Mutating an antibody Fv against bacterial 7,8-dihydroneopterin aldolase

An arginine on a strand of bacterial 7,8-dihydroneopterin aldolase stands out at this site, offering a positive charge and a long stem for packing. Nearby lie leucines, loops and a helical face rich in charged residues. All structures and outcomes here came from computation, with no assay behind them.

Target sequence: MHDKIHIKDLLLRTIIGINEEERRNRQDVLINIVLFADTRAAGASDAIEDAVNYRTITKRIIQLVENSSFFLVERLAAEIAAICLDDPRVTAADVRVEKPGALRFARSVGVEIHREREAL

Starting Fv: VH: QVQLQQSGAELVRPGTSVKVSCKASGYDSYLLVIEWIKQRPGQGLEWIGVIIRLWDKINYNEKFRVKATLTADKSSSTAYMQLSSLTSDDSAVYFCARFLFDYWGQGTLVTVSA VL: DIVMTQAAPSVPVTPGESVSISCRSSKSVTEGDDLIFLFWFLQRPGQSPQVLIYRGSLRESGVPDRFSGSGSGTAFTLRISRVEAEDVGVYYCMQDAEEPYTFGSGTRLEIK

This is the structural model for those sequences.
């Protein structure tokens, strides 16, 4: 059983997709992440050095996403998951990347992936 | 495409209130993030605050916490800013802008005159 | 509050030449050394501001590559190469590293 750390509704803008309009214009991406880790040490010590550094993880995700121009949301999601797993305390990550309004009759389209440390 | 349409100019008396609207179109209202900015004639820009529909959150510049009230309509893509206890210092153009400031409304001139 | 300072209130330029506009912050607006919380805006006469640069150096869609942003920490520069008549207006920097977001006082670009 793993504790969960949530990064909810991280709203960024990037070039993503294969269509001509998407290659020229940045669009919103909504990112939701669950980091799986054991938080008991941080909970006992109240020391920041014992905690998952979700601020650093988020910073790296922002830099990746805003400097990227991937064609597929699957690729973007995979790169985000790799950043999450670079933290040694993170044993797995769930990453959902959505393109709000990318389909006329849907709120969003996106992908949700699960990655575990051994499967990088 | 994305457009922010603000309500028209207001000529109002000191001590009253005014409500400025900002209607967003071309994107999902559930992601409504609207920033409000004040510009006095010939002067710089001041950030008033932000209303974030997705998070049900409003953050104010402390300078404007008493002066301004930000709201949004749950059923539409419209944000509002109410300015209270108006004085001549409140005479300005007020802009709305969306998340990351890539689209701005046309501005609403508020003139406070006795 | 982080104070944003644009020391030059105006900068004259001859069309076709390059110009730099400076902005300084009273506190670092960079997380670590590489995530920069700085915008550059242009406000043309009678218009709303428009974003040119975000994150200190990234150009917004549709902004010509003759606009470039640089700097980190507390010191930032907007460079405009091959200035055109349409570039006339007031340029503002803004930080979004912490609330309240704050703007520089603006630098007016004037054609000689």
């Amino acid at each position: 059983m793993h504790d969960k750390i949530h990064i909810k509704d991280l709203l960024l803008r990037t070039i993503i997709g294969i269509n001509e309009e998407e290659r020229r214009n940045r669009q919103d991406v909504l990112i939701n992440i669950v980091l799986f880790a054991d938080t008991r040490a941080a909970g006992a010590s109240d020391a920041i050095e014992d905690a998952v550094n979700y601020r650093t993880i988020t910073k790296r995700i922002i830099q990746l996403v805003e400097n990227s121009s991937f064609f597929l949301v699957e690729r973007l999601a995979a790169e985000i998951a790799a950043i999450c797993l670079d933290d040694p305390r993170v044993t797995a990550a769930d990453v959902r990347v959505e393109k709000p309004g990318a389909l006329r009759f849907a709120r969003s389209v996106g992908v949700e992936i699960h990655r575990e440390r051994e499967a990088l | 495409q994305v457009q922010l349409q603000q309500s028209g100019a207001e000529l109002v008396r000191p001590g009253t209130s005014v409500k400025v609207s900002c209607k967003a179109s071309g994107y999902d209202s559930y992601l409504l993030v609207i920033e409000w900015i004040k510009q006095r004639p010939g002067q710089g820009l001041e950030w008033i605050g932000v209303i974030i529909r997705l998070w049900d959150k409003i953050n104010y510049n402390e300078k404007f916490r008493v002066k301004a009230t930000l709201t949004a309509d749950k059923s539409s893509s419209t944000a509002y800013m109410q300015l209270s206890s108006l004085t001549s210092d409140d005479s300005a153009v007020y802009f709305c802008a969306r998340f990351l400031f890539d689209y701005w409304g046309q501005g609403t001139l508020v003139t406070v005159s006795a | 509050d982080i104070v944003m300072t644009q020391a030059a209130p105006s900068v004259p330029v001859t069309p076709g030449e390059s110009v730099s506009i400076s902005c300084r912050s009273s506190k670092s607006v960079t997380e670590g050394d590489d995530l920069i919380f700085l915008f550059w805006f242009l406000q043309r006469p009678g218009q709303s501001p428009q974003v040119l640069i975000y994150r200190g150096s990234l150009r917004e869609s549709g902004v010509p590559d003759r606009f470039s942003g640089s700097g980190s920490g507390t010191a930032f520069t907007l460079r405009i190469s091959r200035v055109e008549a349409e570039d006339v207006g007031v340029y503002y920097c803004m930080q979004d590293a912490e609330e309240p977001y704050t703007f520089g006082s603006g630098t007016r670009l004037e054609i000689k």

Numbering runs sequentially along each chain, without an antibody scheme. At the start, heavy-chain CDR-H3 met that arginine, target Arg13, while the light chain covered the helical face. Each design was compared with the best so far, called the working design.

1. Heavy-chain Trp55→His + light-chain Leu35→Gln was predicted to be neutral, so the starting Fv remained the working design. In CDR-H2, histidine replaced packing on target Asp9 with a hydrogen bond to its backbone. In CDR-L1, glutamine only grazed the helix where leucine had rested on target Lys59, Ile62 and Gln63. Gains and losses may have cancelled.

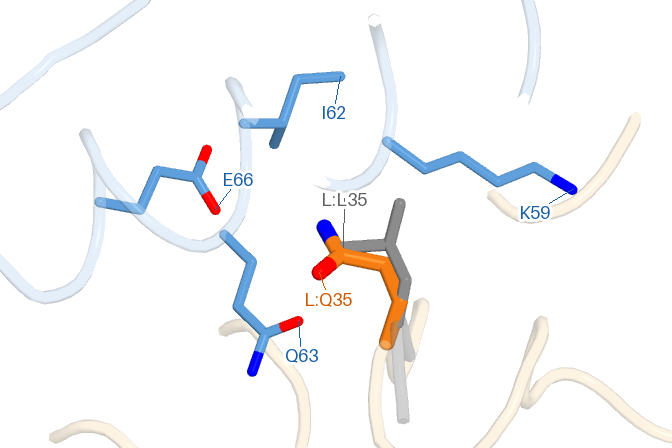
Light-chain Leu35→Gln is shown near target Lys59, Ile62, Gln63 and Glu66, with the old side chain gray, the new one orange and the target blue. Only one of the repeated predictions is pictured each time, with dashes for its possible hydrogen bonds; the description keeps to bonds found in a majority of the models.

2. Heavy-chain Leu100→Gln scored above the starting Fv and became the working design. The CDR-H3 leucine had packed against target Arg13, whereas glutamine lay loosely among Arg13, Arg26 and Glu66. Light-chain Ser61 gained hydrogen bonds to the backbone of target Arg24 and Arg26. A polar amide plausibly suited these charged surroundings better than a hydrocarbon.

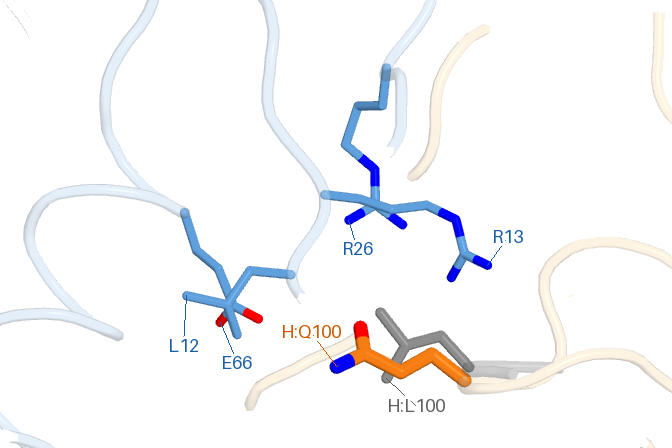
Heavy-chain Leu100→Gln is shown with target Leu12, Arg13, Arg26 and Glu66.

3. Light-chain Arg55→Met was computed to be unfavorable and was dropped. This CDR-L2 position still packed on target Glu66, but uncharged methionine could not keep the salt bridge. Light-chain Asp34 also lost its bonds to target Lys59 and Gln63. The arginine's charge probably helped position the light chain on the helix.

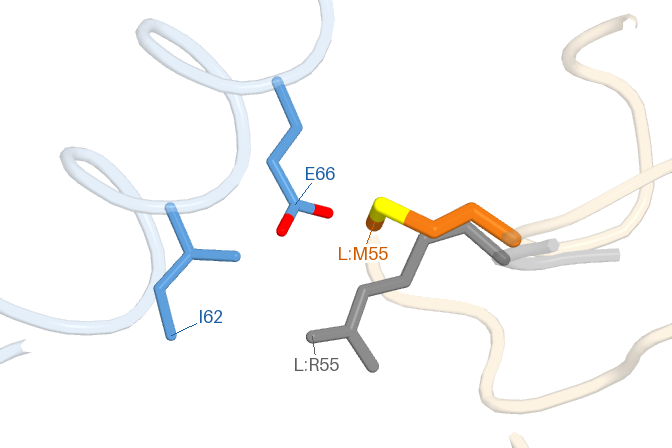
Light-chain Arg55→Met appears beside target Ile62 and Glu66.

4. With light-chain Leu58→Ile, predicted affinity fell, and leucine stayed. It had packed from CDR-L2 against target Glu66 and Asn67, which isoleucine merely brushed, and light-chain Asp34 lost its salt bridge to target Lys59. Isoleucine branches closer to the backbone, a shape that may have fitted less well.

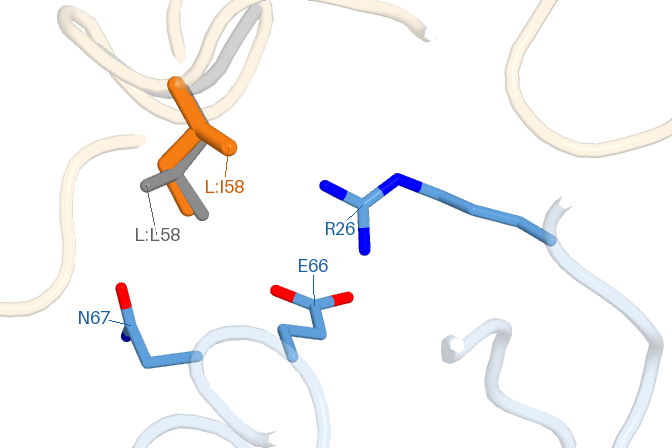
Light-chain Leu58→Ile is drawn with target Arg26, Glu66 and Asn67.

5. Light-chain Asp34→Ser + Leu35→Ile scored below the working design and was discarded. In CDR-L1, aspartate had formed a salt bridge with target Lys59 and hydrogen bonds with Gln63; the short serine hardly reached Gln63. Isoleucine preserved the packing on target Lys59 and Ile62. The contacts pointed toward serine as the cost, although neither mutation was tested alone.

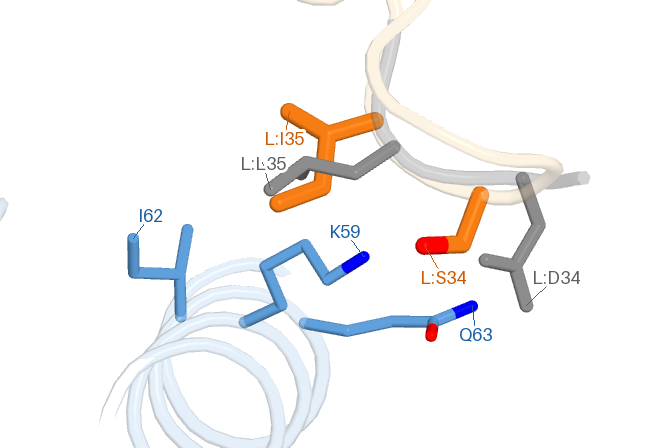
Light-chain Asp34→Ser + Leu35→Ile is shown against target Lys59, Ile62 and Gln63.

6. Light-chain Asp34→Tyr left predicted affinity about level and was not adopted. The ring packed on target Lys59 and Gln63 in place of aspartate's polar bonds. Light-chain Glu31 picked up a salt bridge to Lys59, and heavy-chain Gln100 gained hydrogen bonds to target Arg26 and Glu66. The charge at position 34 therefore seemed replaceable.

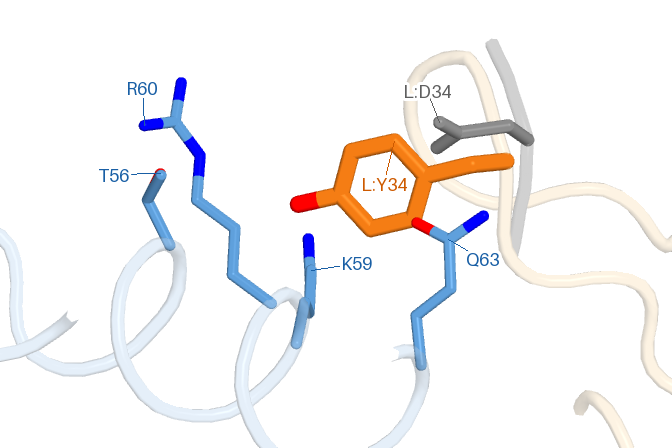
Light-chain Asp34→Tyr appears with target Thr56, Lys59, Arg60 and Gln63.

7. Heavy-chain Asp28→Leu was predicted to be beneficial and was carried forward. The CDR-H1 aspartate had made only glancing contact with target Arg107, while leucine packed on Pro100. Heavy-chain Trp55 also gained a hydrogen bond to the backbone of target Asp9. Covering proline's nonpolar ring was apparently worth more than a loosely placed negative charge.

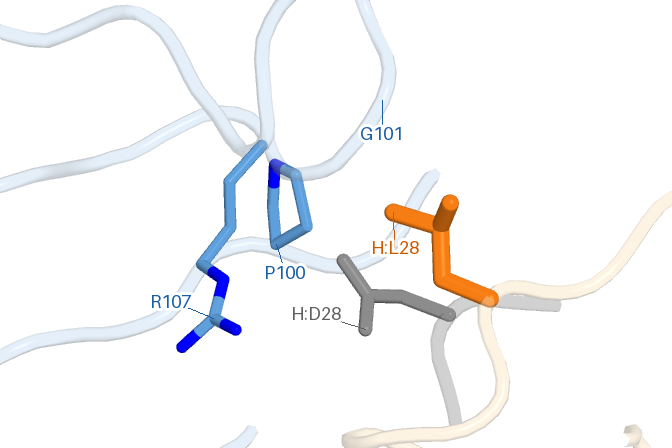
Heavy-chain Asp28→Leu is shown near target Pro100, Gly101 and Arg107.

8. Heavy-chain Tyr30→Leu was expected to reduce affinity, so tyrosine was retained. Both side chains packed from CDR-H1 on target Arg107, leaving the decline without a clear explanation in the contacts. An aromatic ring can lie against arginine's flat, charged end in a way leucine cannot, which may have mattered.

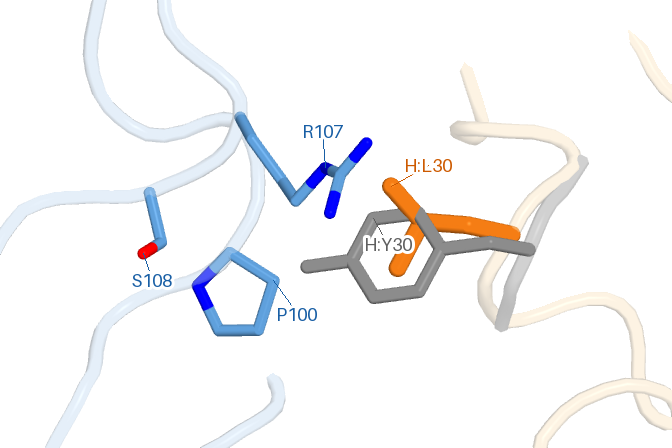
Heavy-chain Tyr30→Leu is drawn with target Pro100, Arg107 and Ser108.

9. Predicted affinity rose with light-chain Glu31→Asp + Asp34→Phe, and both entered the working design. The shorter acid at position 31 moved its salt bridge from target Arg55 to Lys59. Phenylalanine spread over target Thr56, Lys59 and Arg60 while keeping the backbone hydrogen bond to Gln63. The CDR-L1 pair may have divided the work, one matching the lysine's charge and the other covering its hydrocarbon stem, but their separate effects were unresolved.

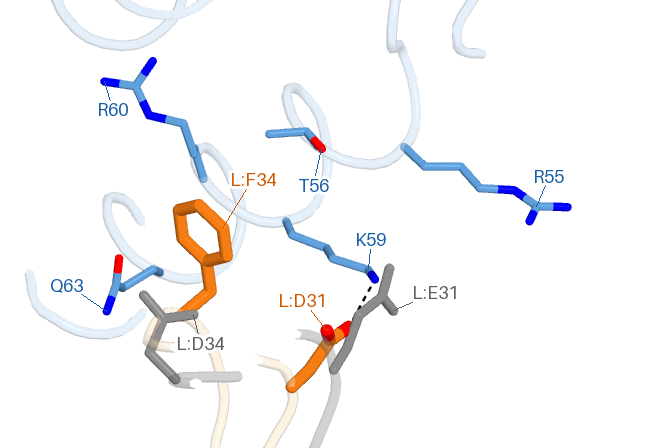
Light-chain Glu31→Asp + Asp34→Phe is shown with target Arg55, Thr56, Lys59, Arg60 and Gln63.

10. Light-chain Ile36→Val was computed to be neutral and was left behind. Neither side chain at this CDR-L1 position touched the target consistently, so removing a methyl group presumably mattered little. Light-chain Leu58 lost its packing on target Glu66 without an evident penalty.

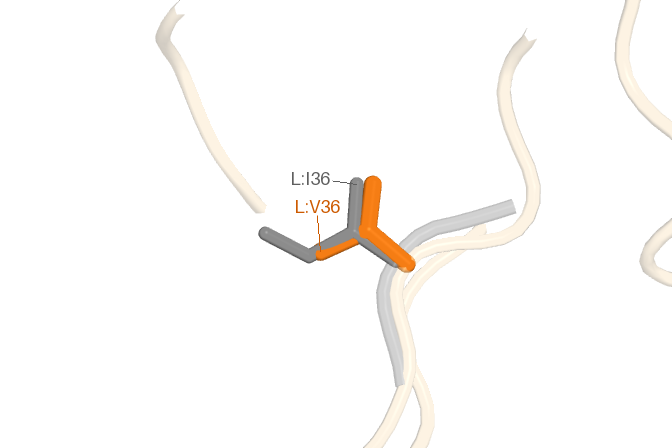
Light-chain Ile36→Val is shown with no target residue near enough to draw.

11. Light-chain Leu58→Ile, now on the updated working design, was predicted to be deleterious and was rejected. Isoleucine kept contact with target Glu66 but not Asn67. Around target Arg13, heavy-chain Phe99 lost its backbone hydrogen bond while light-chain Asp-free CDR-L2 added a salt bridge through Glu60. The mixed changes gave no single cause, though leucine had now been favored in two backgrounds.

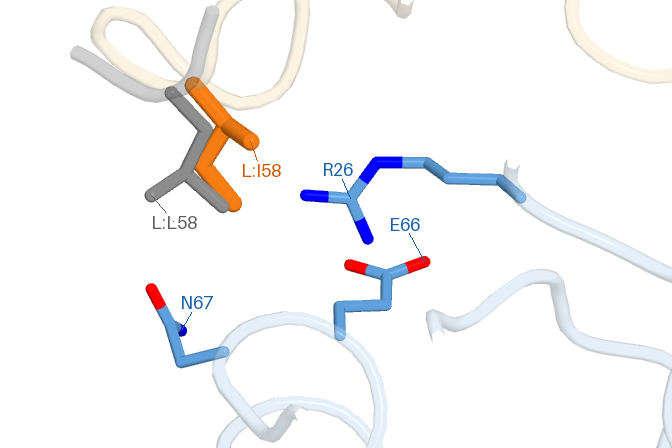
Light-chain Leu58→Ile appears beside target Arg26, Glu66 and Asn67.

12. Heavy-chain Leu54→Gln + light-chain Phe34→Thr + light-chain Leu58→Met scored far below the working design, and none was kept. In CDR-H2, glutamine gave up leucine's packing on target Asp9 and Leu11. Threonine packed only on target Gln63, and methionine just skimmed Glu66 and Asn67. Packing thinned in three loops at once, so no single mutation could be blamed.

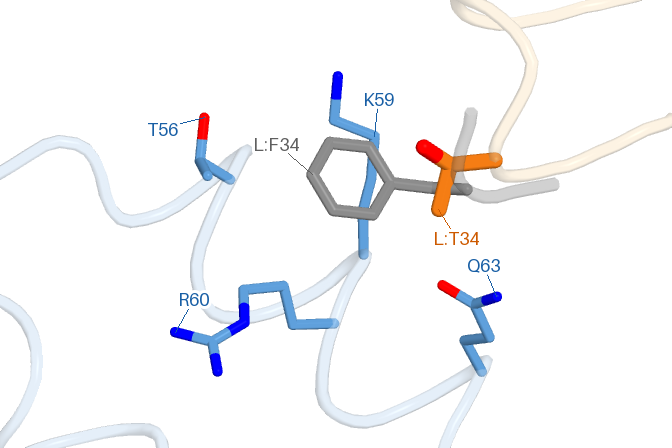
Light-chain Phe34→Thr is drawn with target Thr56, Lys59, Arg60 and Gln63.

13. Heavy-chain Tyr30→Trp + Arg98→Gln was computed to be strongly unfavorable and was set aside. Tryptophan kept the packing on target Arg107 and added Pro100. In CDR-H3, glutamine removed a positive charge near target Arg13 and made no lasting contact. Both changes looked helpful, so the contacts did not explain the result. The larger ring may have fitted poorly, or the arginine may have supported its loop.

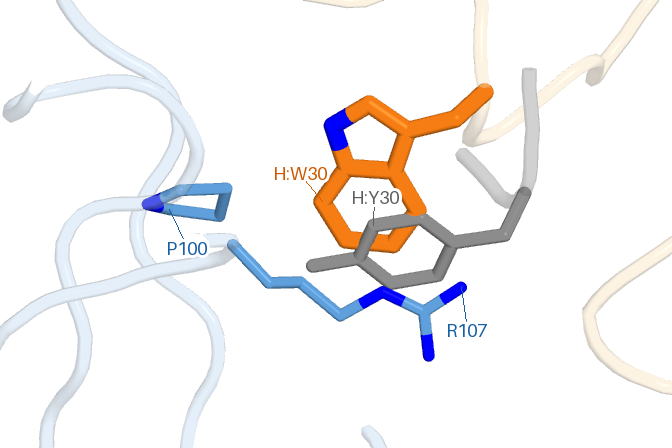
Heavy-chain Tyr30→Trp is shown beside target Pro100 and Arg107.

14. Predicted affinity fell sharply with heavy-chain Leu31→Asp + heavy-chain Leu54→Gln + light-chain Phe34→Asn, and the working design stood. The original side chains had covered target Pro100, the Asp9 and Leu11 patch, and the helix around Lys59, respectively. The variant could not be placed reliably on the target, so its contacts were unknown. Making three hydrophobic contact residues polar probably removed too much packing.

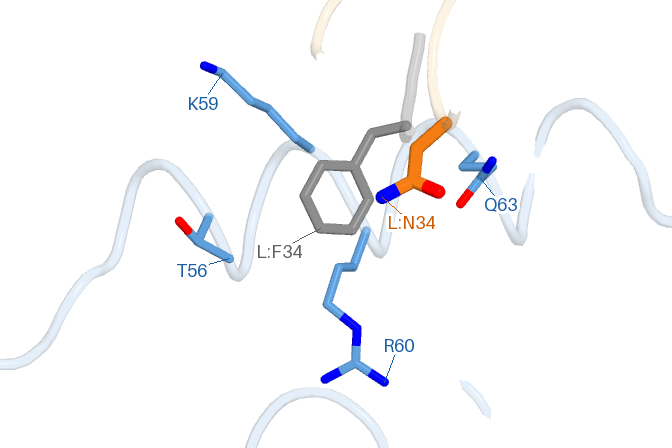
Light-chain Phe34→Asn is laid onto the earlier design's pose, near target Thr56, Lys59, Arg60 and Gln63.

15. Heavy-chain Ile34→Ala + light-chain Phe34→Val + light-chain Glu60→Asp was expected to enhance affinity, and all three were adopted. Neither isoleucine nor alanine in CDR-H1 held a target contact. Valine packed on target Lys59 and Gln63 and kept the backbone hydrogen bond, suggesting that a ring was unnecessary. In CDR-L2, the shortened acid switched its salt bridge from target Arg26 to Arg13. The gain could be credited only to the set.

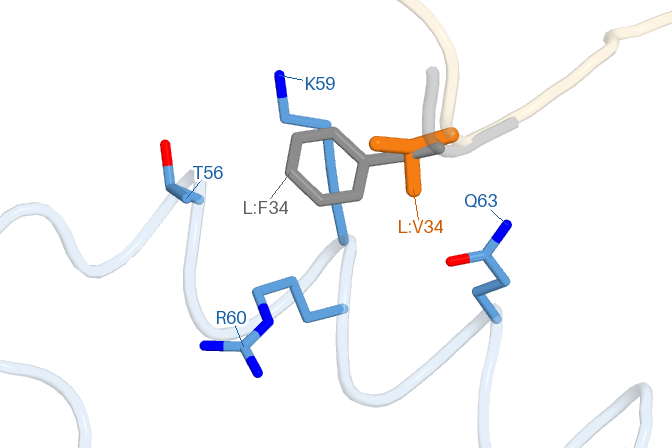
Light-chain Phe34→Val appears with target Thr56, Lys59, Arg60 and Gln63.

Design 15 was the best overall, scoring far above the starting Fv with a confidently modelled interface. It carried heavy-chain Asp28→Leu + Ile34→Ala + Leu100→Gln and light-chain Glu31→Asp + Asp34→Val + Glu60→Asp.

Final Fv: VH: QVQLQQSGAELVRPGTSVKVSCKASGYLSYLLVAEWIKQRPGQGLEWIGVIIRLWDKINYNEKFRVKATLTADKSSSTAYMQLSSLTSDDSAVYFCARFQFDYWGQGTLVTVSA VL: DIVMTQAAPSVPVTPGESVSISCRSSKSVTDGDVLIFLFWFLQRPGQSPQVLIYRGSLRDSGVPDRFSGSGSGTAFTLRISRVEAEDVGVYYCMQDAEEPYTFGSGTRLEIK

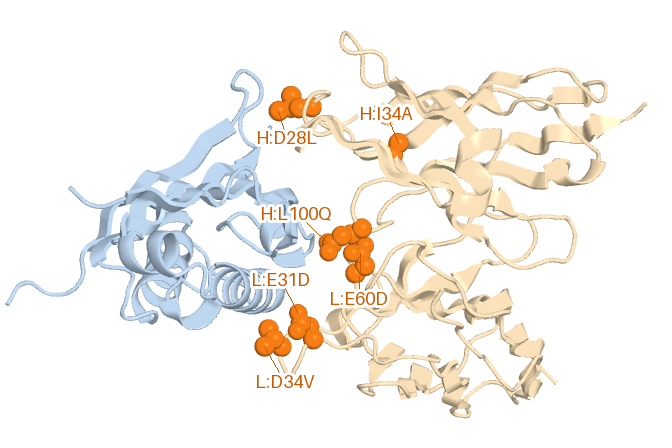
The final complex is shown with the target pale blue, the Fv pale orange and the side chains that differ from the start as orange spheres.

The predictions favored polar partners around target Arg13: heavy-chain Gln100 hydrogen-bonded to it and to Glu66, while heavy-chain Asp102 and light-chain Asp60 supplied salt bridges. Heavy-chain Arg98, despite its like charge, paired with target Asp28 in the final model. Nonpolar patches were matched by hydrophobic side chains, with heavy-chain Leu28 and Leu31 on target Pro100 and heavy-chain Phe99 on target Leu11 and Leu12. Tyrosine at heavy-chain position 30 suited target Arg107.

On the helical face, the predictions favored complementary charges beside hydrophobic packing. Light-chain Asp31 paired with target Arg55 and Lys59, and light-chain Arg55 with target Glu66, while light-chain Val34, Leu35 and Leu58 lay against the helix. They argued against removing the charge of light-chain Arg55, putting isoleucine at light-chain position 58 or leucine at heavy-chain position 30, and making several packing residues polar together. Small, uncharged polar residues at light-chain position 34 also warranted caution, though they were only tested alongside other mutations.